The surface our binder covers lies on a rhodanese domain-containing protein from Poales. It is made of loops and the helices and short strands beside them, and it mixes nonpolar side chains with acidic, basic and neutral polar ones.

Here is the target: MASTATSSSDKEQALPTIDADQAHALLSSGHGYVDVRMQEDFDKGHSPGARNVPYYLSVTPQGKEKNPRFVEEVAALFGKDDVFIVGCNTGNRSRFATADLLNAGFKNARNLQGGYRSFLQSANQQPAQEP

And here is the starting design, a minibinder of 67 residues: SEAAILRMTRGELERRLAVLEEVYEDMTDNNEQALNDPSPEHAPIRRAFADNHAEIMAIKRRLKALQ

A model of the two together, with the target as the first chain:
């Protein structure tokens, strides 16, 4: 029996992913950062210059409310050829967000592995805590 | 429990809330597909998520009452 796994995970393996050091380099070069965390978490602290476009508007025991304008809101901030970072807290939620953006034609969206948590560790920088 | 929350100081509530909110965010990130899947194999994570959410809301209500 030969495993015919040619159709599985090919697109997931191609998901463009960067680490925190690469994210800092992109930000230093003037590229954007889309923070897909919910607004409450963004307001407690975020990467410098980040824009908040939540992937989910809420996650509760009753269900998840996906942001129906997610792609539209990102399109209002960035063009389809722009390079920008997509980050959440630990990098898992932003994988789904990055895949949605790639499917919508944002060819240069980059998923941040390890999320905002890893970004903070790499920077030796802590954004000021919002009140 | 609700009774335990009523006996906690504001500082204790704030520290507990911070821990619970960190757990909440990790659950959202790490269990996205499982949290709302009704299959029996995910029932323990759904229960843990519901319990975490309920305690967060109870603490927030209590903190508002203490301000």
């Amino acid at each position: 029996m030969a495993s015919t796994a040619t159709s599985s995970s090919d697109k997931e393996q191609a998901l463009p992913t960067i680490d925190a050091d690469q994210a800092h380099a992109l930000l230093s070069s003037g590229h954007g950062y889309v923070d897909v965390r919910m607004q409450e978490d963004f307001d407690k602290g975020h990467s410098p210059g980040a824009r908040n476009v939540p992937y989910y508007l809420s996650v509760t025991p009753q269900g998840k409310e996906k942001n129906p304008r997610f792609v539209e809101e990102v399109a209002a901030l960035f063009g389809k050829d722009d390079v920008f970072i997509v980050g959440c807290n630990t990098g898992n939620r932003s994988r789904f967000a990055t895949a949605d953006l790639l499917n919508a034609g944002f060819k240069n969206a980059r998923n941040l592995q390890g999320g905002y948590r890893s970004f903070l560790q790499s920077a030796n920088q802590q954004p000021a805590q919002e009140p | 429990s609700e009774a335990a929350i009523l006996r906690m100081t504001r500082g204790e509530l704030e520290r507990r809330l911070a821990v619970l909110e960190e757990v909440y965010e990790d659950m959202t990130d790490n269990n996205e597909q499982a949290l709302n899947d009704p299959s029996p194999e995910h029932a323990p994570i759904r229960r843990a998520f519901a319990d975490n959410h309920a305690e967060i809301m109870a603490i927030k209500r209590r903190l508002k009452a203490l301000q």

Every structure and every effect on binding described here is computed, not measured. Each trial edits the binder and is compared with the best design so far, which we call the reference. At first that is the starting design, which cannot be placed on the target with confidence.

Trial 1 pairs T28I with D29Y, both in the binder's second helix, and is computed to be unfavorable. Two small polar side chains become bulkier and more hydrophobic, but neither design has a reliable pose, so contacts cannot tell us why that hurts.

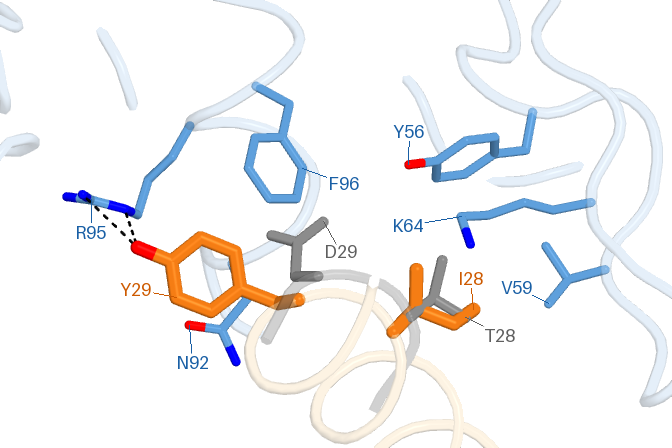
T28I and D29Y near target Tyr56, Val59, Asn92 and Phe96, with the old binder laid onto the new pose, old side chains gray, new ones orange and target residues blue. Only one of the repeated predictions is pictured each time, with dashes for its possible hydrogen bonds; the text follows the consensus of the predictions, so the two can differ.

In trial 2, D26Q is computed to be about neutral. This second-helix position loses its charge and gains a little length. The placement stays uncertain, and we keep the reference.

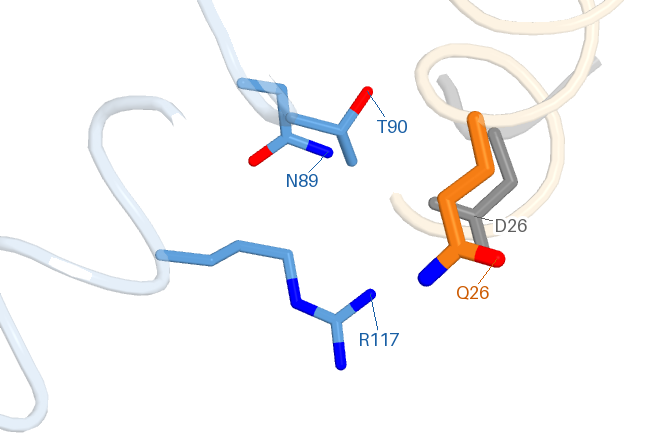
D26Q with target Asn89, Thr90 and Arg117.

Trial 3 combines Y24S and E32Q, and the computed effect is unfavorable. The second helix loses an aromatic ring and the following loop loses a charge. Without a dependable pose, neither loss can be tied to a contact.

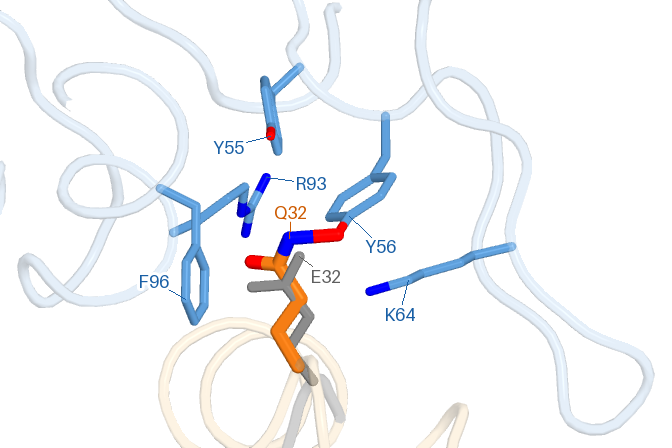
E32Q with target Tyr56, Lys64, Arg93 and Phe96.

D29H and E32A, in trial 4, are also computed to be unfavorable. Both remove acidic side chains, so negative charge may matter here, though the binding geometry remains unresolved.

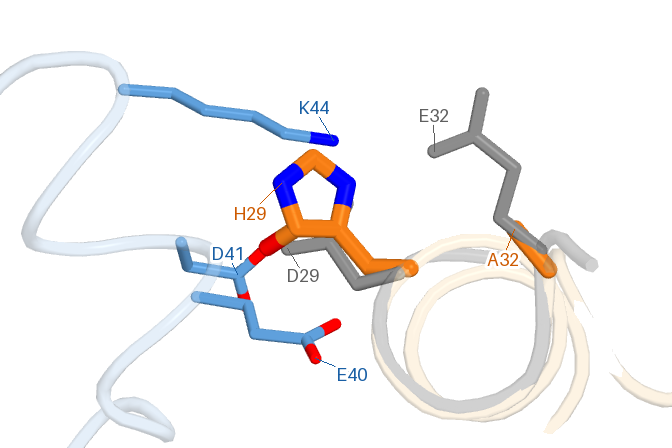
D29H and E32A with target Glu40, Asp41 and Lys44, the old binder laid onto the new pose.

Trial 5 makes Y24L alone, which is computed to be unfavorable. Leucine is hydrophobic but lacks tyrosine's ring and hydroxyl. Again we have no trustworthy contacts to explain the result.

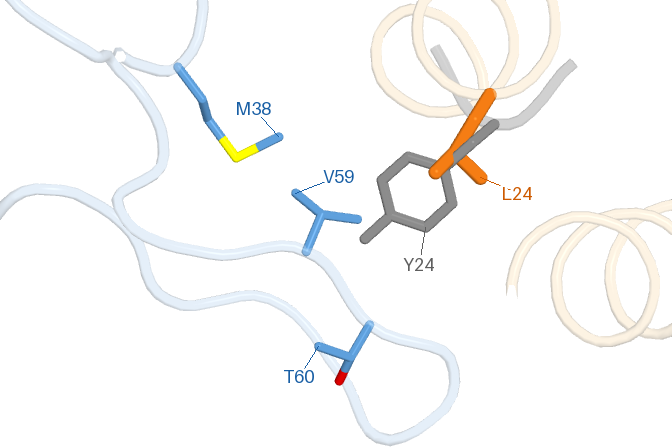
Y24L with target Met38, Val59 and Thr60.

In trial 6, N36F is computed to be favorable. The binder now has a confident pose, in which Phe36, in the loop after its second helix, rests against target Val59, Gly63 and Lys64. A broad nonpolar ring plausibly covers that patch better than a small amide can. This variant becomes the reference.

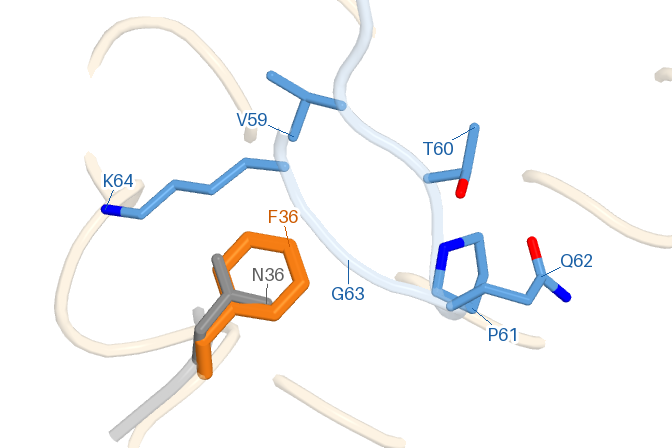
N36F beside the target stretch from Val59 to Lys64.

Trial 7, E32K, is computed to be strongly unfavorable. In the reference, binder Glu32 lies against target Tyr56 and Phe96; with lysine there, the pose becomes uncertain again. One possible reason is that the new positive charge is repelled by the target's nearby Lys64 and Arg93.

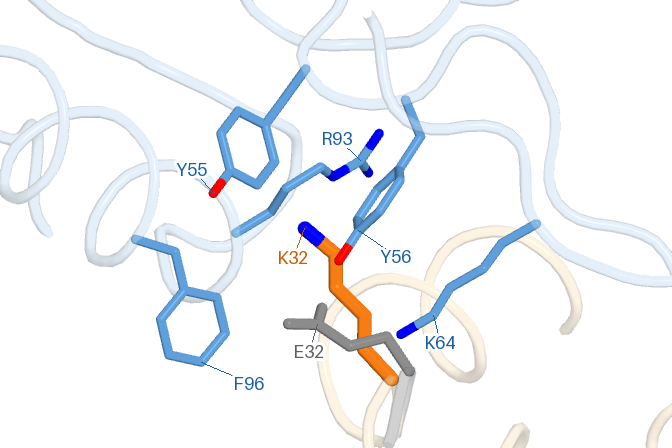
E32K laid onto the earlier design's pose, with target Tyr56, Lys64, Arg93 and Phe96.

For trial 8, T28L with F49W, the computed outcome is unfavorable. Binder Leu28 meets target Val59, as the threonine did. In the binder's third helix, Trp49 meets target Val59, Thr60 and Pro61, as the phenylalanine did. The unchanged partners leave the result unexplained, although either larger side chain may fit less comfortably.

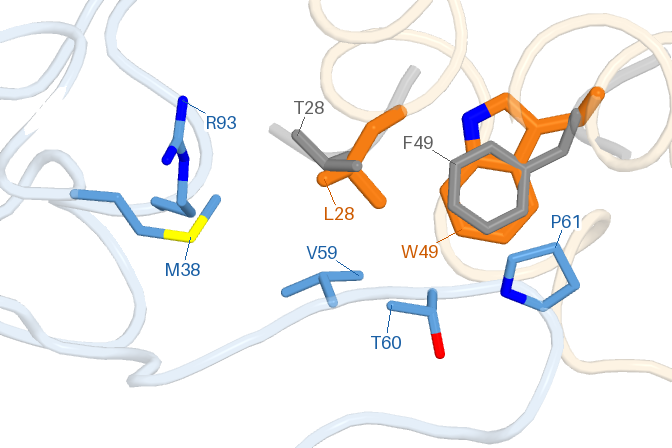
T28L and F49W with target Met38, Val59, Thr60, Pro61 and Arg93.

Trial 9 brings Y24R and E32I, a pair computed to be strongly favorable. Binder Tyr24 made a hydrogen bond to the backbone of target Val59; Arg24 instead forms a salt bridge with target Glu40, while approaching the like charge of target Lys44. Binder Ile32 keeps the contacts with target Tyr56 and Phe96 and adds Val59 and Lys64. Elsewhere, binder Asp29 settles against target Asn92.

A branched hydrocarbon probably suits that largely nonpolar patch better than glutamate, and the salt bridge may help too, but we cannot divide the credit. Both edits join N36F in the reference.

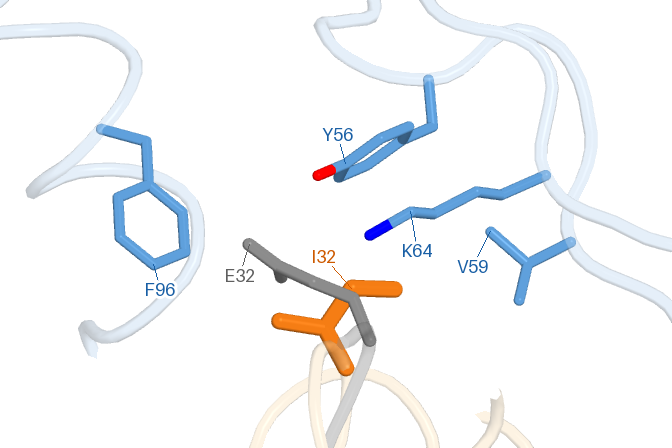
E32I with target Tyr56, Val59, Lys64 and Phe96.

E22A, in trial 10, is computed to make little difference. Binder Glu22, in the second helix, forms a salt bridge with target Arg117, whereas alanine makes no lasting contact. Binder Asp29 also gives up contacts with target Asn92 and gains one with Cys88. That salt bridge appears dispensable, perhaps because water competes well for both charges. The reference keeps its glutamate.

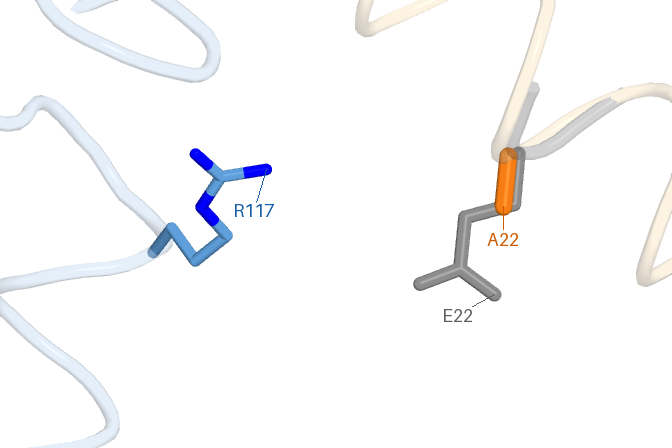
E22A with target Arg117.

Trial 11 joins I32L to F49N and is computed to be unfavorable. Binder Leu32 retains target Tyr56, Val59 and Lys64 but loses Phe96. Binder Asn49 loses target Val59 and only grazes Thr60 and Pro61. Farther off, the hydrogen bond from binder Asp26 to target Asn89 disappears. Reduced nonpolar coverage is a likely cause, at either edited position or both.

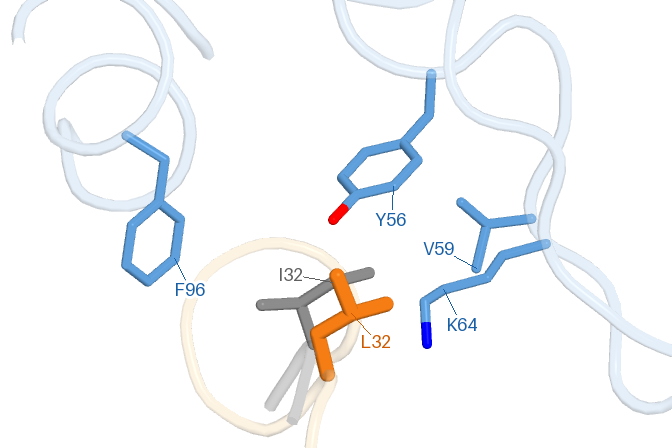
I32L with target Tyr56, Val59, Lys64 and Phe96.

In trial 12, the computed effect of E25Y is strongly unfavorable. Binder Glu25, in the second helix, touches target Asp41 and Asn89 and forms a salt bridge with Arg93. Tyrosine keeps only the Asp41 contact, and binder Glu21, Asp26 and Asp29 lose interactions as well. Although the glutamate sits near another acid, its pairing with target Arg93 seems to outweigh that repulsion.

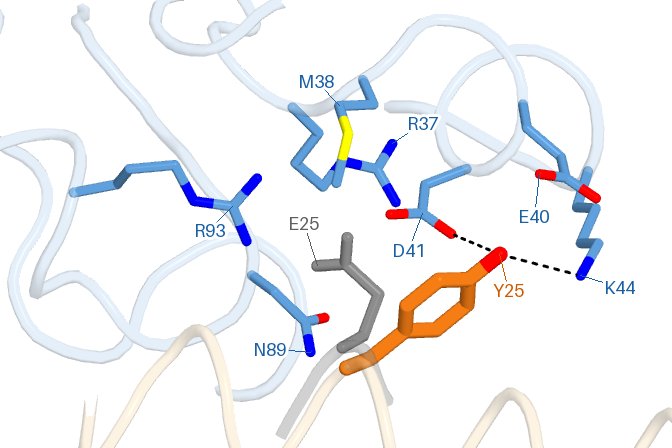
E25Y with target residues including Asp41, Lys44, Asn89 and Arg93.

Trial 13, E21Y with E22S, is computed to be unfavorable. In the second helix, binder Glu21 pairs with target Lys44 while sitting near acidic Glu40; tyrosine lies against both without a salt bridge. Binder Ser22 only brushes target Arg117, and binder Asp29 loses contacts with target Asn92. Since alanine was tolerated at position 22, we might suspect the tyrosine, or the loss of both acids together, but neither edit is tested alone.

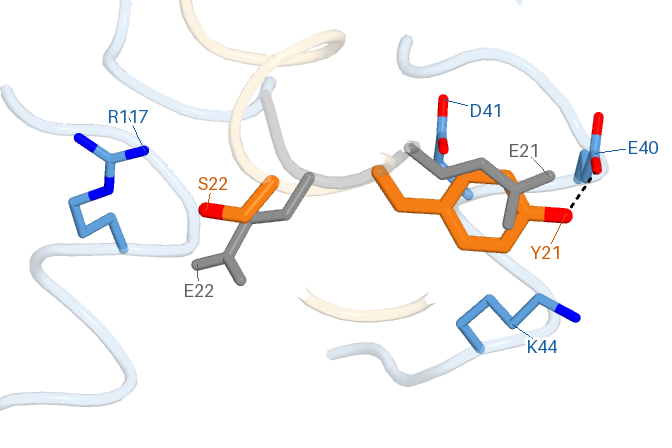
E21Y and E22S with target Glu40, Asp41, Lys44 and Arg117.

E25K and D29S make up trial 14, which is computed to be strongly unfavorable. In the reference, binder Asp29 nestles into the target segment from Asn89 to Arg93. It hydrogen bonds to the backbone of Thr90, Gly91, Asn92 and Arg93 and to the Thr90 side chain, and forms a salt bridge with Arg93. Such a run of backbone groups is a classic home for an anion.

Serine manages only hydrogen bonds to target Asn89 and Thr90, while binder Lys25 simply leans on target Asp41. Neither position now pairs with target Arg93, and the salt bridges of binder Glu21 and Glu22 go too. The likely cause is the collapse of this polar network, with each edit's share unknown.

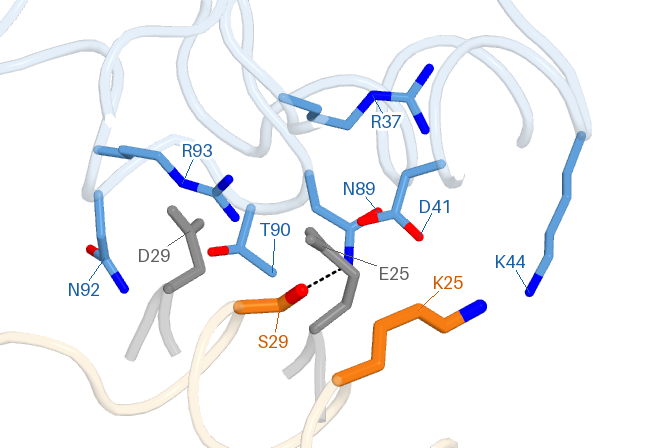
E25K and D29S with target Asp41, Asn89, Thr90, Asn92 and Arg93.

In trial 15, F49L is computed to be strongly unfavorable. Leucine still reaches target Thr60 and Pro61 but no longer Val59, and binder Thr28 loses its own contact with that valine. This edit stands alone, so it suggests that hydrophobicity is not enough at position 49: the ring's reach and flat shape seem to matter.

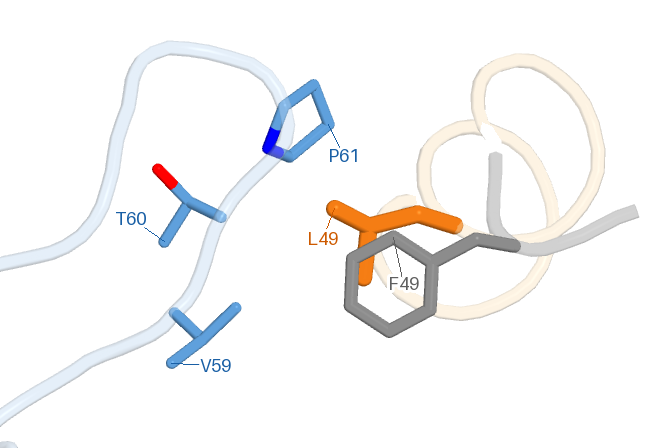
F49L with target Val59, Thr60 and Pro61.

Trial 16, P44A, is computed to be essentially neutral. Neither residue at this third-helix position stays in contact with the target, which probably explains the indifference, although the backbone of binder Asp29 loses a hydrogen bond to target Asn92. The proline stays.

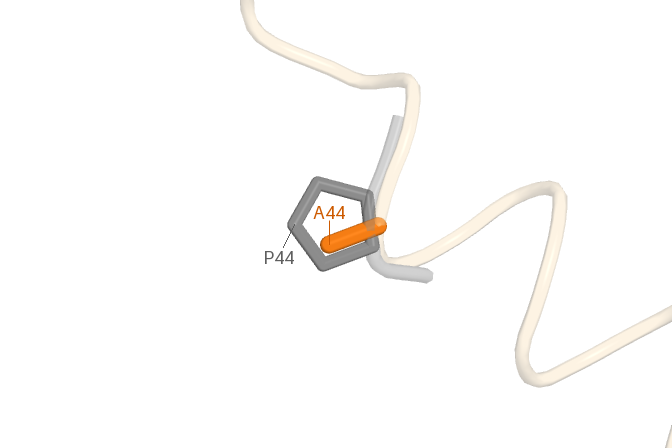
P44A, with no target residue close enough to be drawn.

Trial 17 combines E21N and F36Y, and the pair is computed to be favorable. Binder Tyr36 keeps the ring's contacts with target Val59, Gly63 and Lys64, adds Thr60, and hydrogen bonds to the backbone of Thr60 and Gly63. Binder Asn21 gives up the salt bridge to target Lys44 and only skims Glu40, now without a like charge. Binder Arg24 also loses its salt bridge to target Glu40. The added hydroxyl is an appealing explanation, but relief of repulsion may contribute. Both edits are kept.

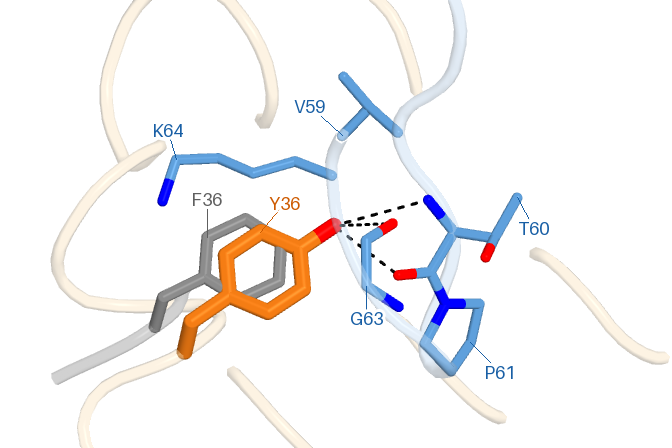
F36Y with target Val59, Thr60, Pro61, Gly63 and Lys64.

That gives us the best design of the series, carrying E21N, Y24R, E32I and N36Y relative to the start. It is computed to be far more favorable than the starting design, and its interface is predicted with confidence.

Here is its sequence: SEAAILRMTRGELERRLAVLNEVREDMTDNNIQALYDPSPEHAPIRRAFADNHAEIMAIKRRLKALQ

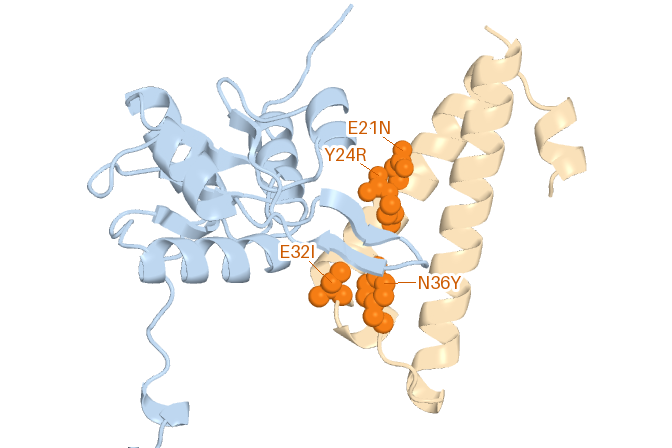
The whole final complex, with the target pale blue, the binder pale orange and side chains that differ from the start as orange spheres.

So what does this target want from a binder? Around target Tyr56 and the stretch from Val59 to Lys64, the predictions favor well-fitted nonpolar side chains: phenylalanine at binder position 49, isoleucine at 32 and an aromatic ring at 36, where tyrosine can also bond to the target's backbone. Around target Asn89 to Arg93, they favor acids, namely binder Glu25 and Asp29. Binder Arg24 complements the target's acidic edge, pairing with Asp41 in the final model. The evidence for the binder's Arg24, Asp29, Ile32 and Tyr36 hydroxyl comes from paired edits, so it is less direct.

The predictions argue against lysine at binder position 32, against giving up the acids at 25 and 29, and against replacing the phenylalanine at 49, while positions 22 and 44 tolerate alanine. What they favor overall is a binder that covers target Val59 closely and offers negative charge to target Arg93 and the backbone leading up to it.